The site addressed here, on a molybdenum cofactor guanylyltransferase from Kordiimonas sp., posed a mixed chemical problem: histidines and basic side chains lay beside small nonpolar patches and loops with exposed backbone. A binder had to cover the nonpolar surface while supplying hydrogen-bond partners for the polar groups around it. All structures and binding outcomes below were computed, and none was tested in the laboratory.

Target sequence: MKGDPSPKTEKHKITGLILAGGQSRRMGRDKAGLMYRGRSLLDRATDLLKHLPVGDIVVLGREDTKYGVRDTEPHLGPARAIRNWLRRQDKPMNLLVIPVDMPELGREQLHELLAHEKGAYFHDLYLPFYVRAAKASAVHASAERMRDLISAFDLRELPVPVHWRSALMNINTPDDLLALEERQRG

Starting design, a 70-residue minibinder: MSEYLRKTRTVLSYFDDLADVAREVREKGDPDARREAEDVFRRYAELYLENGYPREAVEAAVRRLEALLR

Here is the predicted structure of the unmutated complex.
Amino acid sequence: MKGDPSPKTEKHKITGLILAGGQSRRMGRDKAGLMYRGRSLLDRATDLLKHLPVGDIVVLGREDTKYGVRDTEPHLGPARAIRNWLRRQDKPMNLLVIPVDMPELGREQLHELLAHEKGAYFHDLYLPFYVRAAKASAVHASAERMRDLISAFDLRELPVPVHWRSALMNINTPDDLLALEERQRG
Amino acid sequence: MSEYLRKTRTVLSYFDDLADVAREVREKGDPDARREAEDVFRRYAELYLENGYPREAVEAAVRRLEALLR
Repeated sequence: MKGDPSPKTEKHKITGLILAGGQSRRMGRDKAGLMYRGRSLLDRATDLLKHLPVGDIVVLGREDTKYGVRDTEPHLGPARAIRNWLRRQDKPMNLLVIPVDMPELGREQLHELLAHEKGAYFHDLYLPFYVRAAKASAVHASAERMRDLISAFDLRELPVPVHWRSALMNINTPDDLLALEERQRG
Repeated sequence: MSEYLRKTRTVLSYFDDLADVAREVREKGDPDARREAEDVFRRYAELYLENGYPREAVEAAVRRLEALLR
């Protein structure tokens, strides 16, 4: 259901939500703790948000870390985690949602999302995204995939410029991270 | 104090990153593109102000970007 936007939504207050839940079996450990250029992927994502117009930071799925919040249903994927977090909020939320597995993600990409007052996401990428006035009631209780979440929020789809390919590249294995580090050195 | 300085540097650094965008828009000379760029710069400024960034730094950065568009 596409909900009717509330006229009382705080127009400019933004919560940065880092998706740090779940663990990749291919990596043998949780991706958030992997190191890239001397910093964990979680620390890089957190630092990125500290350099954006974000008033609050939430790390979903890692309650034992700074800004951490528990994912009450950790086996049901990121879309359900976001919806469950939204259900606990007492007001519509302006959310900038980012993953930990894009180590080259930068301010430029996230500002492009923020330029769209109603929210946005990138073509064929369901993270990162920005949504204005998000409510759990806008997302059907049976929604399971990020595509379902993005569709429910009615976000603007943006093209991905060729020169942003590296910034928006997911890391899936430790070898991917090593290869990326080698390319950025040279 | 350290937090204030960090936020000031963040805003000034970010809007400096947009200087090349502003110059490119100016060089093309399209009045619609100029207006759109000004609207976007003001929208970013509103976001920073509402999320705890120093007004003086934000306003200075926006004025500089708008001057580059002329």

In the starting design, R6, T10, S13, Y14 and D17 on helix 1 faced target K50, H51, R107 and H111. Helix 2 lay against target H12, I14, P53, H111 and A115, with binder N51 hydrogen-bonded to loop and strand backbone. Binder Y53, in the following loop, met target K50 and L52. Each trial was made on, and compared with, the best design up to that point, called the working design.

In trial 1, E46M+Y53W decreased predicted affinity. Binder E46 had rested against target H12, while the Y53 side chain had touched target L52 and hydrogen-bonded to the backbone of K50 and L52. Tryptophan is bulkier and lacks the tyrosine hydroxyl, which may have mattered, but the variant could not be placed reliably and the two effects could not be separated.

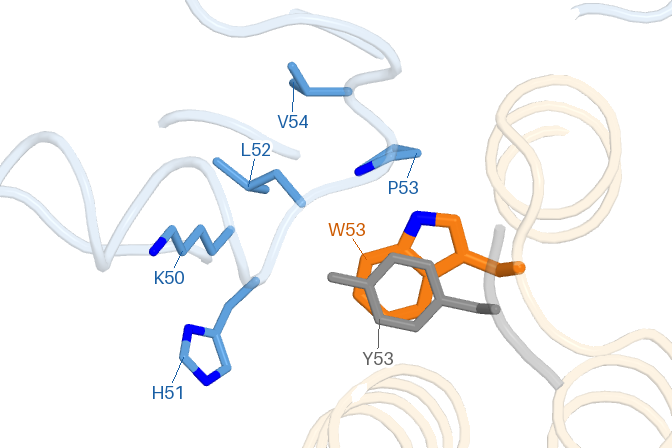
Y53W near target K50, H51, L52 and P53, with the old side chain in gray, the new one in orange and target residues in blue. Here and below, any dashes link polar atoms that lie close in one sampled model; the text goes by what most predictions agree on, which may be fewer bonds.

Trial 2, Y14Q+Y53W, gave a weaker modelled interaction. Y14, on helix 1, had both lain against target H111 and hydrogen-bonded to it. Glutamine can form such a bond but offers no aromatic face. The binding geometry was again uncertain, and with Y53W also present, the cost of Y14Q itself remained unknown.

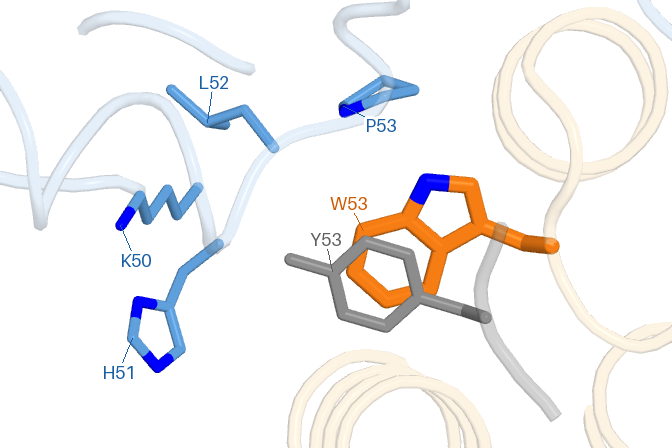
Y53W beside target K50, H51, L52 and P53.

L47A, in trial 3, was inferior by the score. The helix 2 leucine had covered target H12, I14 and P53, a span that a methyl group cannot match. Lost nonpolar contact was a possible cause, although no dependable model of the complex emerged to show it.

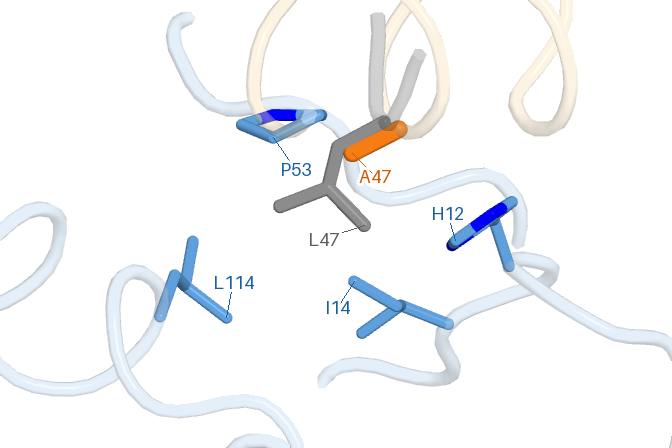
L47A facing target H12, I14, P53 and L114.

With N51Y in trial 4, predicted affinity decreased sharply. Binder N51 had hydrogen-bonded to the backbone of target H12, I14, P53 and G55, while nestling against K13, P53, V54 and G55. A compact amide can donate and accept hydrogen bonds in such a narrow space, whereas a tyrosine ring probably could neither fit nor replace them. The variant had no well-defined placement.

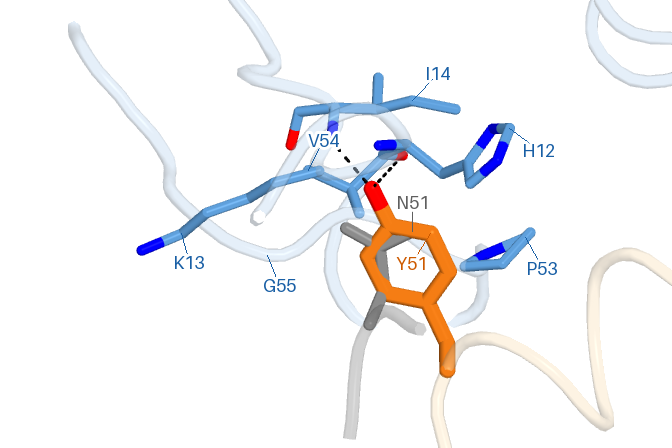
N51Y among target H12, K13, I14, P53, V54 and G55.

Trial 5 introduced E46N+E50A, and the modelled interaction became stronger. Both helix 2 glutamates had touched target H12. A50 kept that contact, while N46 had no consistent partner; binder R43 also gained contact with target A115, and L47 lost contact with H12. Neither glutamate had formed a salt bridge, so their removal may have spared the cost of partly burying unpaired charges. The contribution of each edit was not isolated, and both entered the working design.

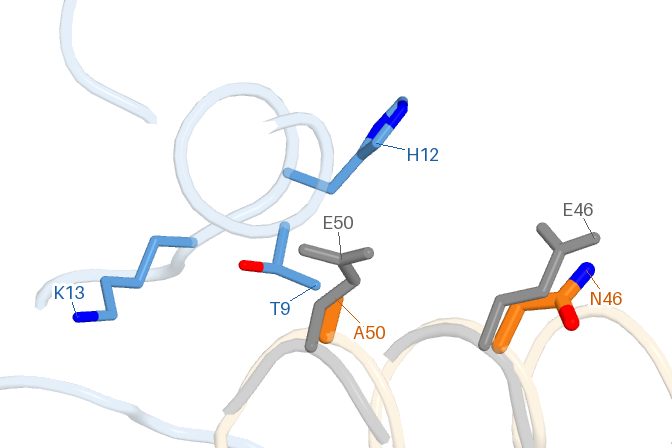
E46N+E50A near target T9, H12 and K13.

Y53W alone, in trial 6, decreased predicted affinity. The indole lay against target H51, L52 and P53, but the tyrosine's hydrogen bonds to the K50 and L52 backbone were gone. Binder T10 and S13 also lost their hydrogen bonds to target R107. Broader packing apparently did not compensate for the missing polar contacts, a reading consistent with trials 1 and 2.

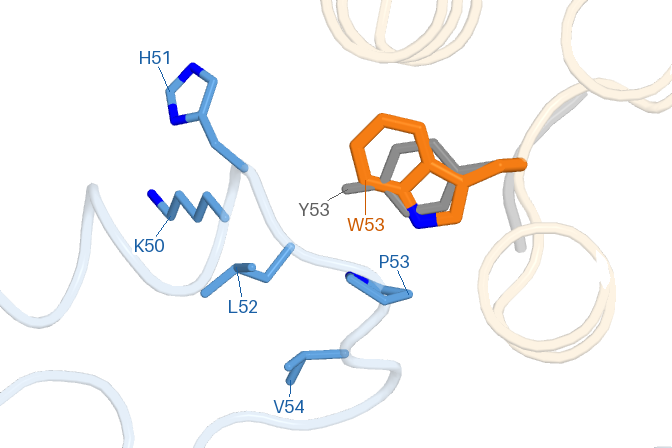
Y53W against target K50, H51, L52, P53 and V54.

In trial 7, S13M+Y44L was inferior by the score. Binder S13 had hydrogen-bonded to target R107, which methionine only grazed. Y44, on helix 2, had bonded to the backbone of target H111 and covered H111 and A115, whereas leucine met only L114. Binder L47 picked up contact with target I14 and L114, but R43 lost A115. Each edit removed a hydroxyl that had a partner, so either could have caused the decline.

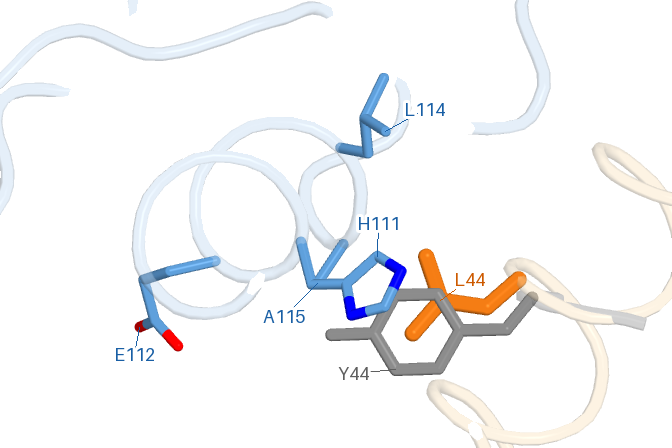
Y44L near target H111, E112, L114 and A115.

The modelled interaction became much weaker with A50V+Y53R in trial 8. Binder A50 had sat against target H12, and valine introduced a branched side chain less suited to a helix. Arginine replaced the ring and hydroxyl of Y53 with a flexible cation near target K50, where repulsion was possible. No trustworthy arrangement was obtained, so both explanations remained tentative.

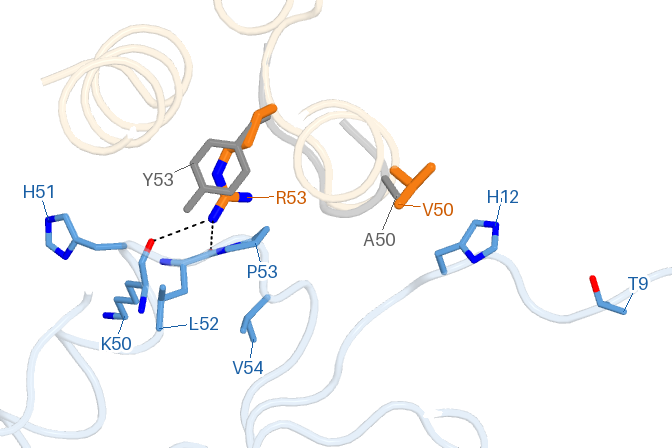
A50V+Y53R with target T9, H12, K50, H51, L52 and P53.

Trial 9, Y14H, produced a large increase in predicted affinity. In the working design, Y14 had touched target R107 and H111 without a hydrogen bond. Histidine kept the H111 contact and bonded to it, suggesting that the shorter ring placed a polar atom at a more suitable distance. Binder R6 gained contact with target H51, and R43 bonded to the L114 backbone. The gain came despite the loss of the salt bridge from binder D17 to target R107, and of binder Y48's contact with L52 and hydrogen bond to H111. Y14H was carried forward.

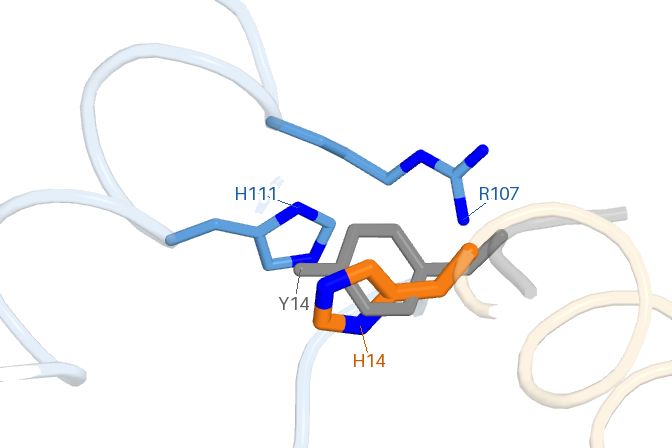
Y14H beside target R107 and H111.

Y44M weakened the modelled interaction in trial 10. The tyrosine had spanned target H111, L114 and A115 and bonded to the H111 backbone; methionine retained only the L114 contact. Neighbouring binder R43 also lost its bond to the L114 backbone and its contact with A115. As with leucine, a nonpolar chain seemed an incomplete substitute for a ring tipped with a hydroxyl.

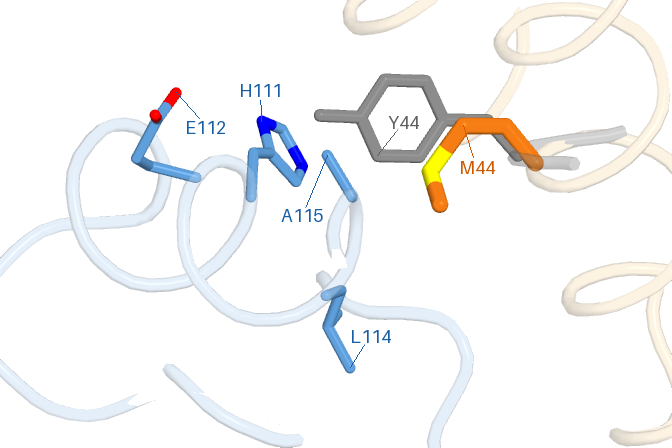
Y44M facing target H111, E112, L114 and A115.

In trial 11, Y44S was far inferior by the score. Serine kept a hydroxyl but made no sustained contact with the target, and R43 suffered the same losses as before. The hydroxyl was presumably useful only when held far enough from the helix, and serine also gave up the packing that methionine had partly preserved.

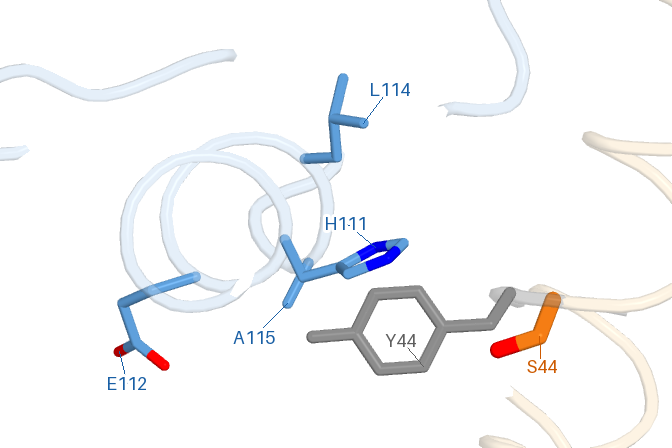
Y44S opposite target H111, E112, L114 and A115.

Predicted affinity fell steeply with Y48H in trial 12. This helix 2 tyrosine had rested on target P53, and aromatic rings pair well with proline. The smaller, more polar imidazole may have covered it less well. However, the variant's position on the target was unresolved, and the old contact alone hardly explained so large an effect.

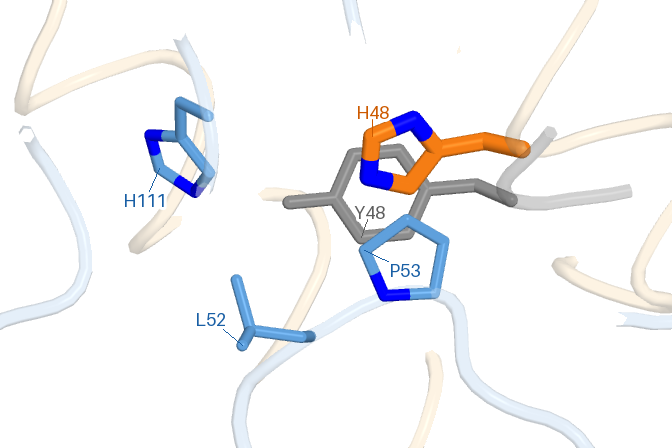
Y48H near target L52, P53 and H111.

Trial 13 returned to L47A, which this time left predicted affinity essentially unchanged. Leucine had touched target I14 and P53, and alanine kept only P53. Binder V40, N46 and N51 gained contacts with target A115, H12 and I14, respectively, while R43 lost its hold on L114 and A115. These shifts may have balanced out, and the contrast with trial 3 suggested that the need for leucine depended on the surrounding design. L47 was retained.

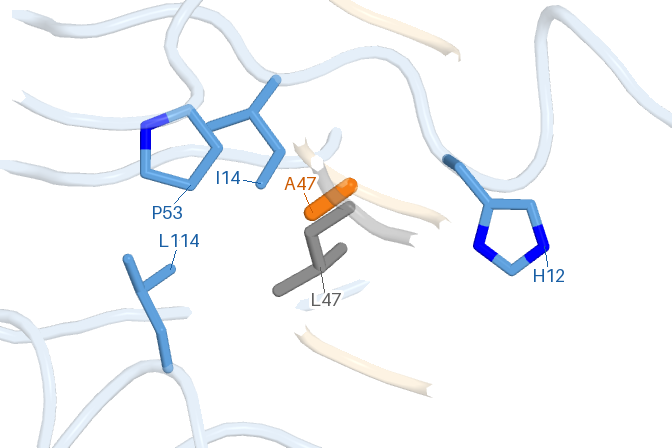
L47A with target H12, I14, P53 and L114.

With E38L in trial 14, the modelled interaction strengthened. Neither glutamate nor leucine at this helix 2 position made lasting contact with the target, although binder N46 and L47 both gained contact with target H12. An indirect effect on helix packing or overall charge was conceivable, but the contacts did not establish a cause. E38L joined the working design.

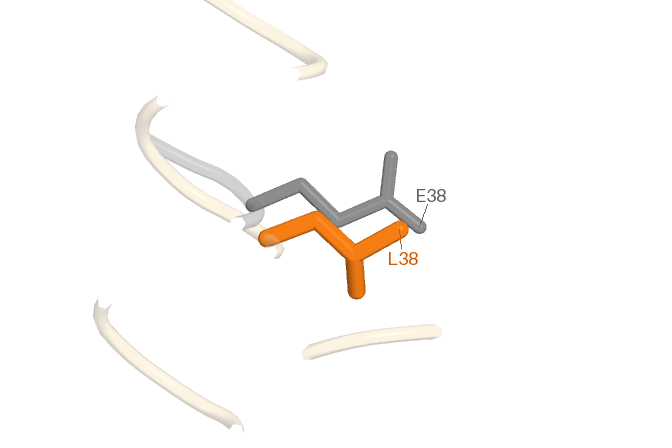
E38L, with no target residue close enough to be drawn.

In trial 15, L47N caused a large decrease in predicted affinity. Asparagine still touched target I14 and P53 but lost H12. Binder Y48 regained its hydrogen bond to target H111 and N51 met I14, while R43 shifted its backbone bond from L114 to A115 and stopped packing against A115. Since alanine had been tolerated in trial 13, the likelier problem was an unpaired polar amide against nonpolar surface, rather than lost bulk alone.

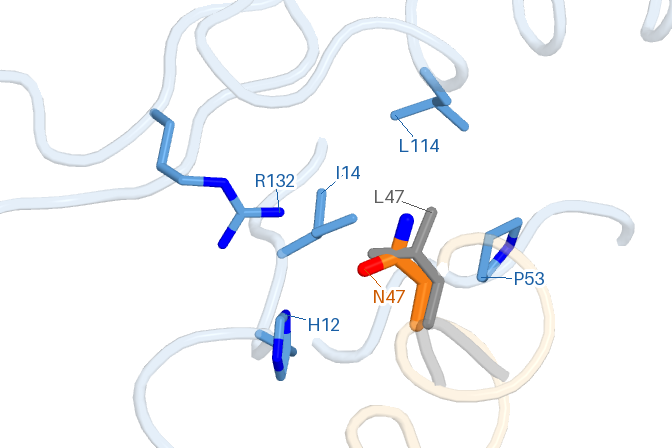
L47N near target H12, I14, P53, L114 and R132.

The best design overall was that of trial 14, carrying Y14H+E38L+E46N+E50A. It was far superior to the starting design by the score, and its interface was predicted with confidence.

Final sequence: MSEYLRKTRTVLSHFDDLADVAREVREKGDPDARREALDVFRRYANLYLANGYPREAVEAAVRRLEALLR

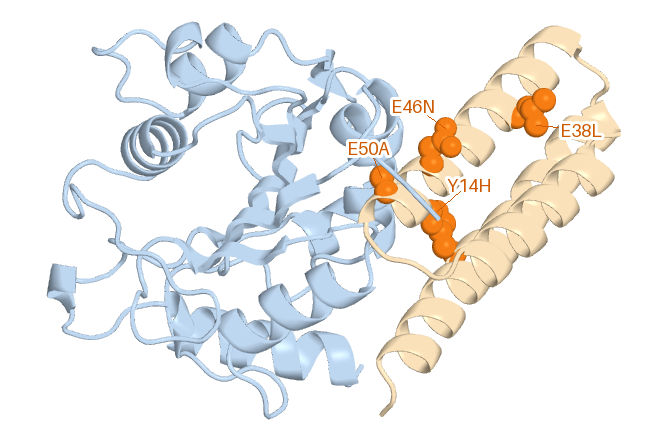
The final complex, with the target in pale blue, the binder in pale orange and side chains that differ from the start as orange spheres.

Taken together, the predictions favored precisely placed polar groups around a nonpolar centre. Binder position 51 called for a compact amide to meet the backbone of target H12, I14, P53 and G55. Tyrosine was preferred at 44 and 53, where it combined packing with backbone hydrogen bonds at target H111 and K50/L52, and at 48, over target P53. Histidine at 14 suited target H111. Position 47 favored a nonpolar side chain against target I14 and P53, with alanine tolerated in one background. Neutral residues at 46 and 50, beside target H12, were favored as a pair, and leucine at 38 helped without direct contact. Binder R6, T10, S13 and R43 completed the interface, but none was varied alone. The changes to avoid, by these predictions, were a large ring at 51, a polar amide at 47, and replacement of the tyrosines at 44, 48 and 53 with side chains lacking their reach, ring or hydroxyl.